The target was a GAF domain-containing protein from Roseobacter.

Target sequence: MAEIRISETAGGIAARLKRDIEASVVLITETLQDKHVVHACIGLELPQRLRHELPLGYPVCEHTVAMGFPLIVDDAFNHPLLTGNPAVTELGIGSYAGAPLFRIDGQAGGAICAMQPHIHRWSAAQIEIILEASRSAEKVLFQQFITMRCS

Starting minibinder sequence: NKEEIFEEAFELFRKILRLFEEIKKSGGDKKEILELFKLFKKLYELLERASPGHPPEARDLAQELWVFIFYNAGNEEEVEKEFKKLLKKIFKKQ

This is the structural model for those sequences.
């Protein structure tokens, strides 16, 4: 008898990533046409208006999705893409490392990221763990269903 | 045409490496960083087209190459060696 394989949630993935790389904050988002949906945010209490959705132009993860590659920022205070970024200034983000989450059609449709409130040099080992987490997260967000034949 | 895809991919890769090195030296500006992302996106799309049966694997390899470049850009020979390995993996899957 095939075993049901729905074992993880976005919250569980975020908590594990936060623990494994000792990140202060982990955020998992899905990018839609008019907003970003917050699937998990561990380590930071978002303002009430932002708990479930982030407006376009707000999160750093928007850049990660747009480029389709990991975005690694050791110093968010001085990064040219992040000058005046509302999430950096409002949430006090000092460093950021994120990976895109891919839909089945191959388009980036979300991001998983780790953040610190201070400048932090992200090691290659930490980025590899983020990449591993991104593969789990994109399955949960975009491929989540029970299949007895695929396992 | 595999030979044309290979040459285009290698040309994009060399542009990416040069621009990344310039950004690292100067600190870069927003235009240069966005151009770097644009070039990488073109390379990614080209590699995905070269491996139509297994796009997630080509994507994963491109992600690993991006991370490798980020941490090793000053070592041009090692970066080119790793890019050649990526191309071999992608074309071997045909």
């Amino acid at each position: 008898m095939a075993e049901i394989r729905i074992s993880e949630t976005a919250g569980g993935i975020a908590a594990r990533l936060k623990r494994d790389i000792e990140a202060s904050v982990v955020l998992i988002t899905e990018t839609l046409q008019d907003k970003h949906v917050v699937h998990a945010c561990i380590g930071l209490e978002l303002p009430q208006r932002l708990r479930h959705e982030l407006p376009l132009g707000y999160p750093v993860c928007e850049h990660t999705v747009a480029m389709g590659f990991p975005l690694i920022v050791d110093d968010a205070f001085n990064h040219p893409l992040l000058t005046g970024n509302p999430a950096v200034t409002e949430l006090g983000i000092g460093s950021y490392a994120g990976a895109p989450l891919f839909r089945i059609d191959g388009q980036a449709g979300g991001a998983i990221c780790a953040m610190q409130p201070h400048i932090h040099r992200w090691s290659a080992a930490q980025i590899e763990i983020i990449l591993e987490a991104s593969r789990s997260a994109e399955k949960v967000l975009f491929q989540q269903f029970i299949t007895m034949r695929c396992s | 045409n595999k030979e044309e895809i290979f040459e285009e991919a290698f040309e994009l890769f060399r542009k990416i490496l040069r621009l990344f090195e310039e950004i690292k030296k100067s600190g870069g500006d927003k235009k240069e960083i966005l151009e770097l992302f644009k070039l990488f996106k073109k390379l990614y799309e080209l590699l995905e087209r070269a491996s139509p049966g297994h796009p997630p694997e080509a994507r994963d390899l491109a992600q690993e190459l991006w991370v490798f470049i980020f941490y090793n850009a000053g070592n041009e020979e090692e970066v080119e060696k790793e890019f050649k390995k990526l191309l071999k993996k992608i074309f071997k899957k045909q």

All structures and changes in binding described here came from a structure prediction model's assessment of each variant's interface, and none was measured.

In round 1, Q63->N made the binder far less likely to bind, by the model. Q63, on binder helix 3, had hydrogen-bonded to the backbone of target G68 and packed against target P70, whereas the variant could not be placed with confidence. Asparagine keeps the amide but is one methylene shorter, so it may have been unable to reach this target loop. The starting design remained the parent sequence.

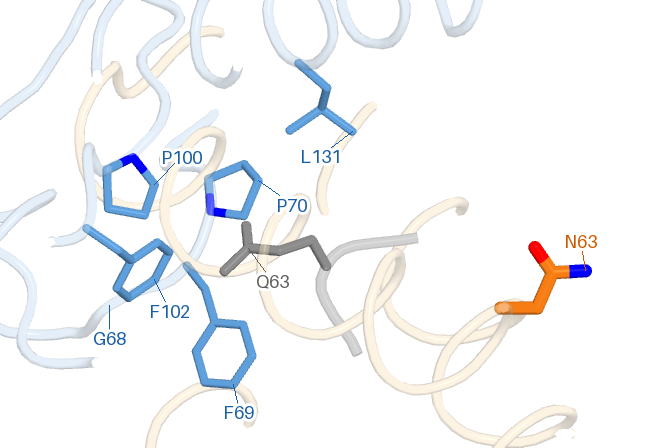
Q63->N is overlaid on the parent's pose near target G68, F69 and P70, with the old side chain gray, the new one orange and target residues blue. In every panel, a dashed line is a polar contact in that particular model; the discussion ignores those that don't recur across predictions.

Round 2 tested P56->Q/Y71->F, which was predicted to improve binding greatly. On helix 3, P56 had made no consistent target contact, while Q56 hydrogen-bonded to target E138. Binder Y71 had packed against target W122, S123, A124 and I127 and hydrogen-bonded to the backbone of W122 and S123. F71 gave up those bonds, kept the packing and also reached target I72, suggesting that a nonpolar ring suited this patch. Elsewhere, binder F37 lost contact with target L81, and binder W66 with target M67. The gain could not be assigned to either mutation alone, and both entered the parent sequence.

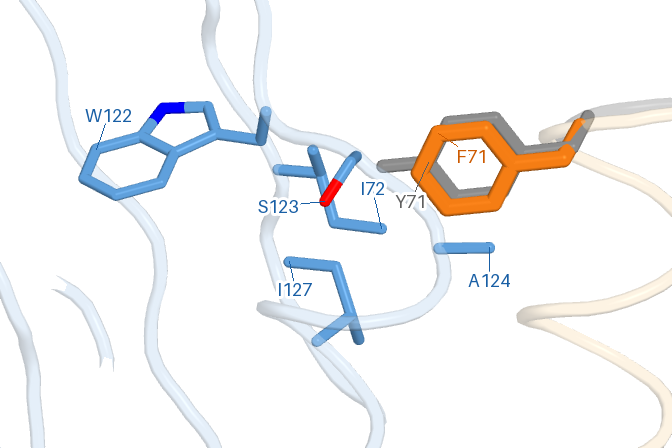
Y71->F is shown with target I72, W122, S123, A124 and I127.

The calculation strongly disfavored G27->M/R59->Q/F71->L in round 3, and no reliable binding mode emerged. In the parent, the binder's loop residue G27 had only grazed target P80, R59 had lain against target F102, and F71 had covered the patch around target W122. The mutations removed loop flexibility, a positive charge and a broad aromatic face, any of which might have mattered. None was kept.

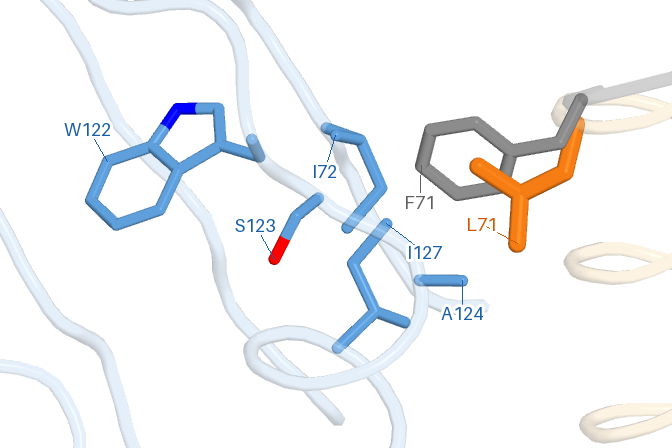
F71->L is shown with target I72, W122, S123, A124 and I127.

In round 4, K41->I/A62->M was predicted to impair binding severely. Binder K41, on helix 2, and A62, on helix 3, had each made only marginal contact with target F69, so lost contacts did not explain the uncertain placement of the variant. A branched isoleucine or a much larger methionine may have crowded the space around that ring. The parent sequence was unchanged.

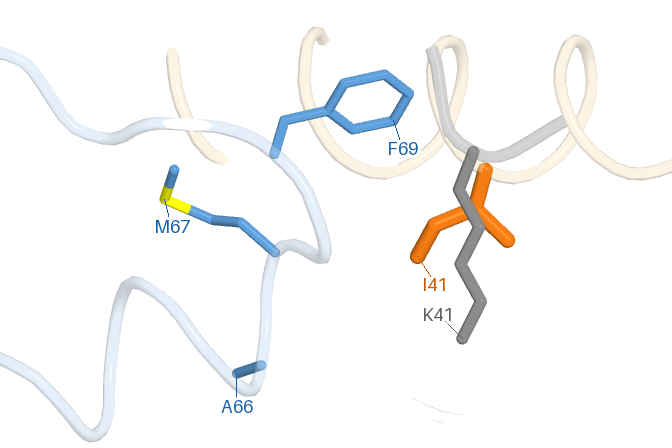
K41->I is overlaid on the parent's pose near target A66, M67 and F69.

Q56->M/A62->M/W66->K, in round 5, left the binder much less likely to bind, by the model, and without a well-defined position on the target. Binder W66 had packed against target F69 and P70 and hydrogen-bonded to the P70 backbone. Lysine would put a charge on this nonpolar surface and could not replace the flat indole. Methionine at 56 could not reproduce the glutamine's bond to target E138, and A62->M again added bulk beside target F69. These effects were not separable, and the variant was discarded.

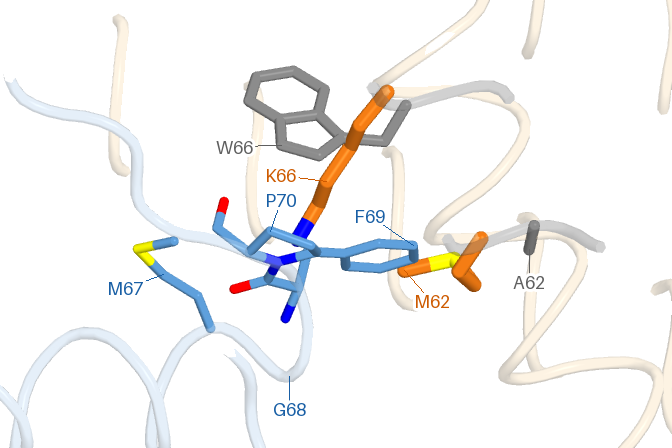
W66->K and A62->M are overlaid on the parent's pose near target M67, G68, F69 and P70.

In round 6, the single mutation R59->Y was strongly disfavored by the calculation. Binder R59 had packed on target F102 and, in the starting design, had also formed a salt bridge with target E138. The tyrosine variant yielded no trustworthy complex. A flexible, positively charged side chain probably suited this site between an aromatic ring and a carboxylate better than a rigid, neutral ring did. The parent kept R59.

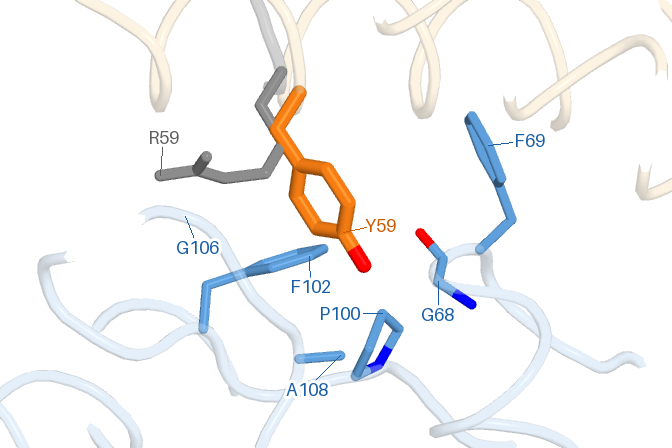
R59->Y is overlaid on the parent's pose near target F69, P100, F102 and G106.

Round 7 combined F37->N/F40->W/K41->E on helix 2, with a large predicted impairment of binding. Binder F37 had rested on target M67 and F69, F40 had also packed on F69, and K41 had lain at its edge. The model could not settle on an arrangement for the variant. An amide and a carboxylate next to this hydrophobic patch may have been costly to bury, although no individual mutation could be blamed. None was carried forward.

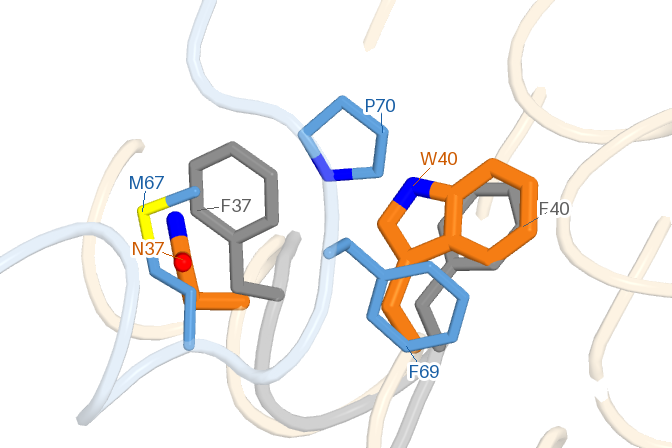
F37->N and F40->W are overlaid on the parent's pose near target M67, F69 and P70.

In round 8, F40->S left predicted binding about the same. Serine still contacted target F69, as the phenylalanine had, and binder Q63 regained a hydrogen bond to the backbone of target G68. A large ring at binder position 40 therefore seemed dispensable in this background, perhaps because other binder residues also covered F69. The parent retained F40.

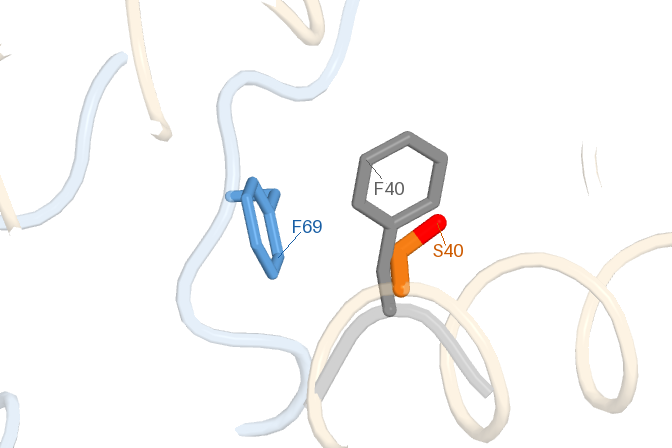
F40->S is shown beside target F69.

Binding was predicted to be sharply impaired by I33->V/R59->E/E64->Y in round 9, for which no dependable complex was obtained. Binder I33, on helix 2, had packed against target P80 and L81, and valine offered less surface there. R59->E replaced the cation on target F102 with a negative charge near target E138. E64->Y removed a potentially repulsive pairing with target E128, but any benefit was hidden. Charge reversal at 59 was a plausible cause, given round 6, though it was not tested alone. The parent sequence stood.

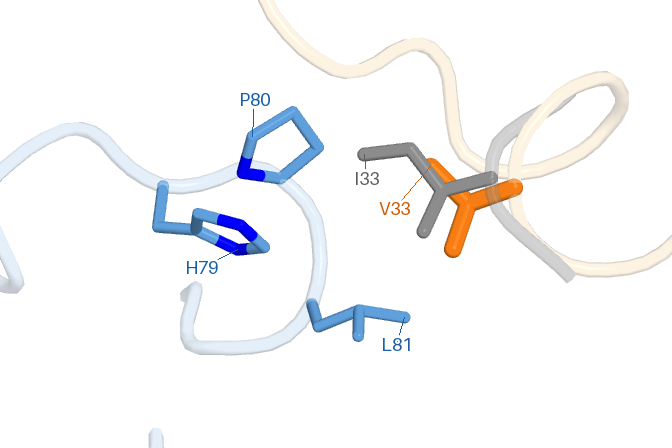
I33->V is overlaid on the parent's pose near target H79, P80 and L81.

The calculation neither favored nor disfavored D60->E in round 10. Binder D60, on helix 3, had been only in slight contact with target R135. The longer glutamate packed against that arginine but also brought its charge close to target E138, and binder Q56 lost its hydrogen bond to E138. These changes may have offset one another, and D60 was kept.

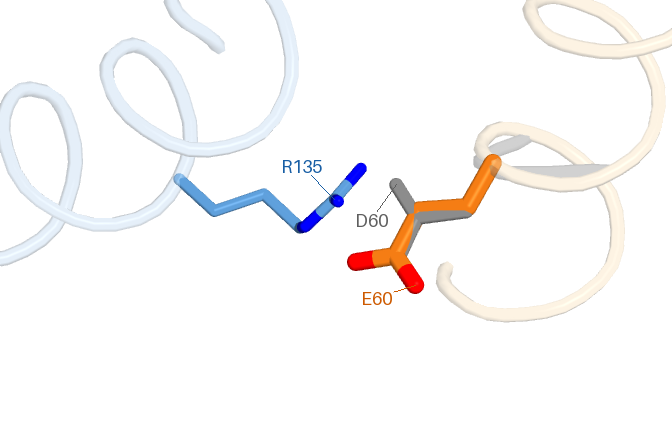
D60->E is shown beside target R135.

With Q63->S/F70->L/F71->N in round 11, the binder was far less likely to bind, by the model, and its placement was uncertain. Binder Q63 had packed on target F69 and P70, binder F70 on target I72, and binder F71 on target I72 and the patch from W122 to I127. Each replacement was smaller, so helix 3 probably lost packing at several points at once. The shortening at 63 echoed round 1, but its share of the loss was unknown. The variant was dropped.

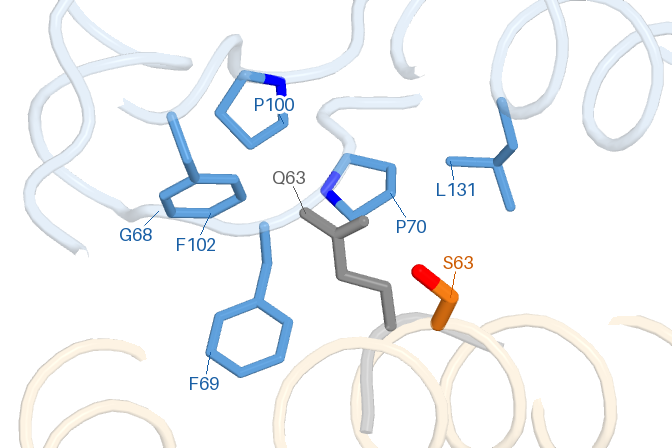
Q63->S is overlaid on the parent's pose near target G68, F69, P70 and L131.

In round 12, Y44->W produced no appreciable change in predicted binding. Both rings packed from helix 2 against target F69, so the larger indole appeared to add little. Binder D60 gained a salt bridge with target R135, while binder Q56 lost its bond to target E138. Y44 stayed in the parent sequence.

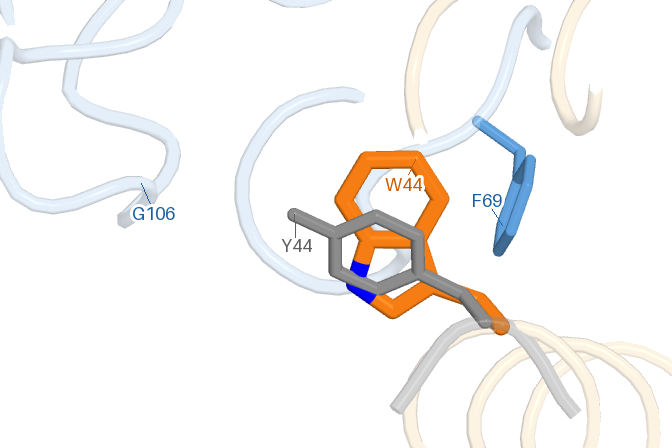
Y44->W is shown with target F69 and G106.

I33->W was favored by the calculation in round 13. Isoleucine had contacted target P80 and L81, and tryptophan kept these contacts while extending to target H79. Binder F37 also regained contact with target L81, which binder K30 no longer touched. The broad indole probably covered the histidine, proline and leucine more completely than an aliphatic side chain could. This variant became the parent sequence.

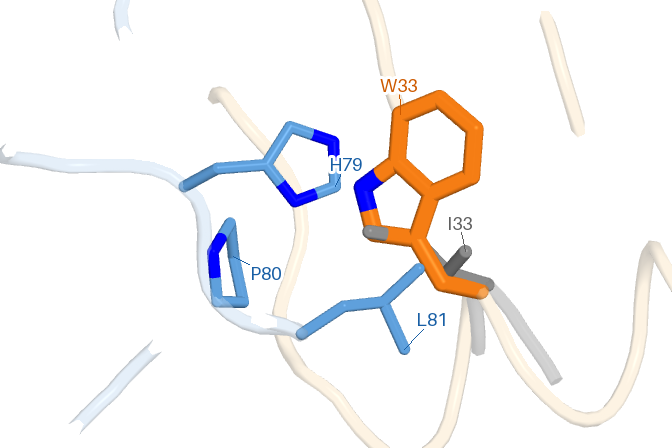
I33->W is shown with target H79, P80 and L81.

Round 14 introduced Q63->H/F70->Y, and the binder was about as likely to bind as before, by the model. Where Q63 had packed on target P70, H63 also met target F69, P100 and F102 and hydrogen-bonded to the G68 backbone. Binder Y70 packed on target I72 just as F70 had, and binder E64 was no longer close to the like charge of target E128. Histidine seemed to supply the reach and hydrogen bonding needed at 63, but the added contacts brought no net gain for the pair. Neither mutation was adopted.

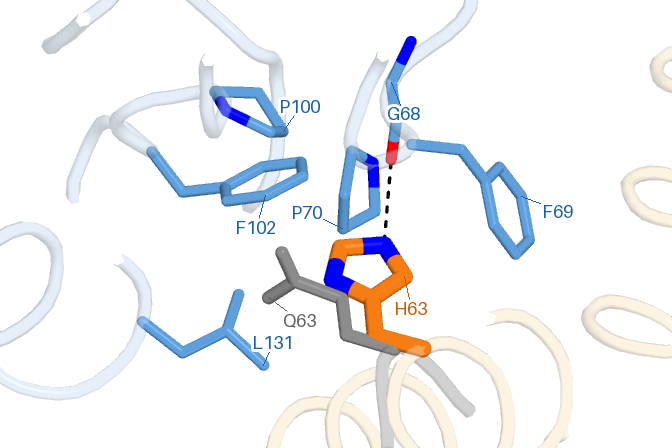
Q63->H is shown with target G68, F69, P70, P100 and F102.

In round 15, W33->F/E48->D was predicted to impair binding. F33 touched the same target residues as W33, namely H79, P80 and L81, and binder position 48 had no stable target contact with either acid. The contacts thus offered no clear explanation. The smaller ring may have covered the patch less fully, or aspartate, a poorer helix former, may have weakened helix 2. The parent kept W33 and E48.

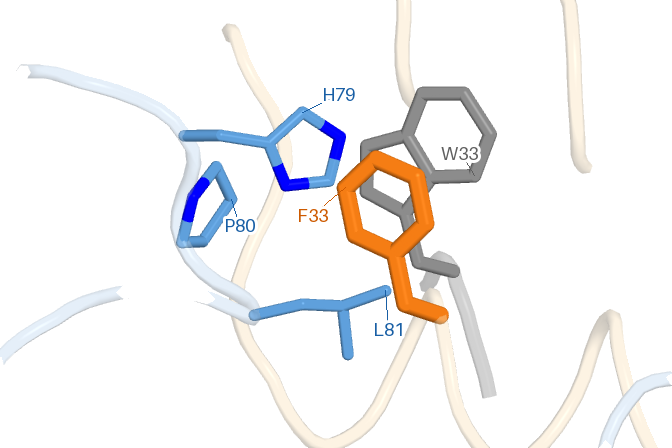
W33->F is shown with target H79, P80 and L81.

F37->G/F40->W/R59->K, in round 16, was predicted to improve binding. Binder F37 had packed on target M67, F69 and L81, whereas glycine only brushed M67 and F69. W40 kept its predecessor's contact with target F69, packed on target G68 and hydrogen-bonded to the G68 backbone. Binder W33 and L36 now also reached F69, suggesting that removal of the ring at 37 made room for repacking. That room might explain why F40->W fared differently here than in round 7. K59 stayed against target F102, as R59 had, and added a salt bridge with target E138. Meanwhile, binder Q63 lost contact with target P70, and binder D60 came near the like charge of target E138. The mutations were carried forward together, with their separate contributions unresolved.

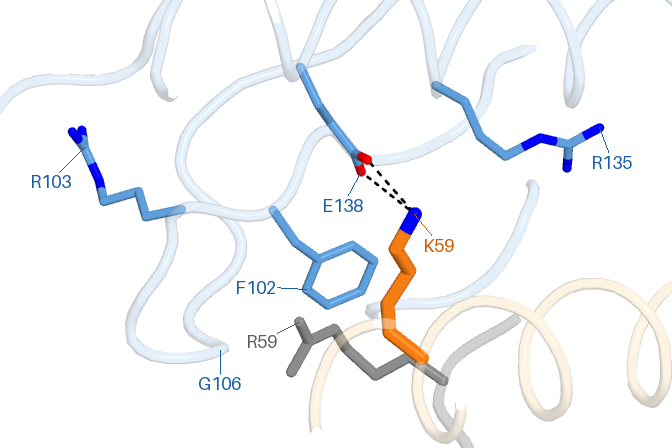
R59->K is shown with target F102, R135 and E138.

The round 16 variant was the best design overall. It carried I33->W/F37->G/F40->W/P56->Q/R59->K/Y71->F, had a confidently modelled interface and was far more likely to bind than the starting design, by the model.

Final minibinder sequence: NKEEIFEEAFELFRKILRLFEEIKKSGGDKKEWLELGKLWKKLYELLERASPGHPQEAKDLAQELWVFIFFNAGNEEEVEKEFKKLLKKIFKKQ

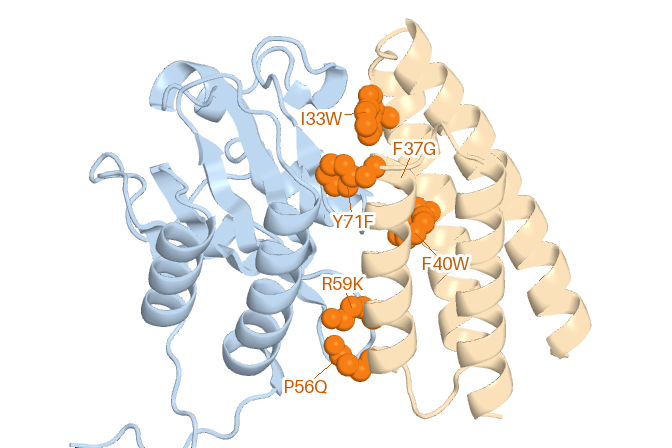
The final complex is shown with the target pale blue, the binder pale orange and side chains that differ from the start as orange spheres.

Overall, the predictions favored aromatic coverage of the target's nonpolar patches by binder helices 2 and 3. Tryptophan at binder position 33, against target H79, P80 and L81, was the only gain traced to a single mutation. Target F69 was surrounded by binder W33, L36, W40 and W66, with W40 and W66 also bonding to the backbone of its loop. Binder F70 and F71 covered target I72, and F71 extended over the patch from W122 to I127. Position 59 appeared to need a flexible cation, arginine or lysine, by target F102 and E138. Position 63 appeared to need a polar side chain long enough to reach the target G68 backbone, such as glutamine or histidine.

The calculation was more tolerant at binder positions 40, 44 and 60, and it accepted glycine at 37 alongside W40 and K59. The clearest mutations to avoid were asparagine at 63 and tyrosine at 59, each strongly disfavored alone. Methionine at 62, glutamine or glutamate at 59 and nonaromatic residues at 66, 70 or 71 occurred only in disfavored combinations, so the predictions argued against them with less certainty.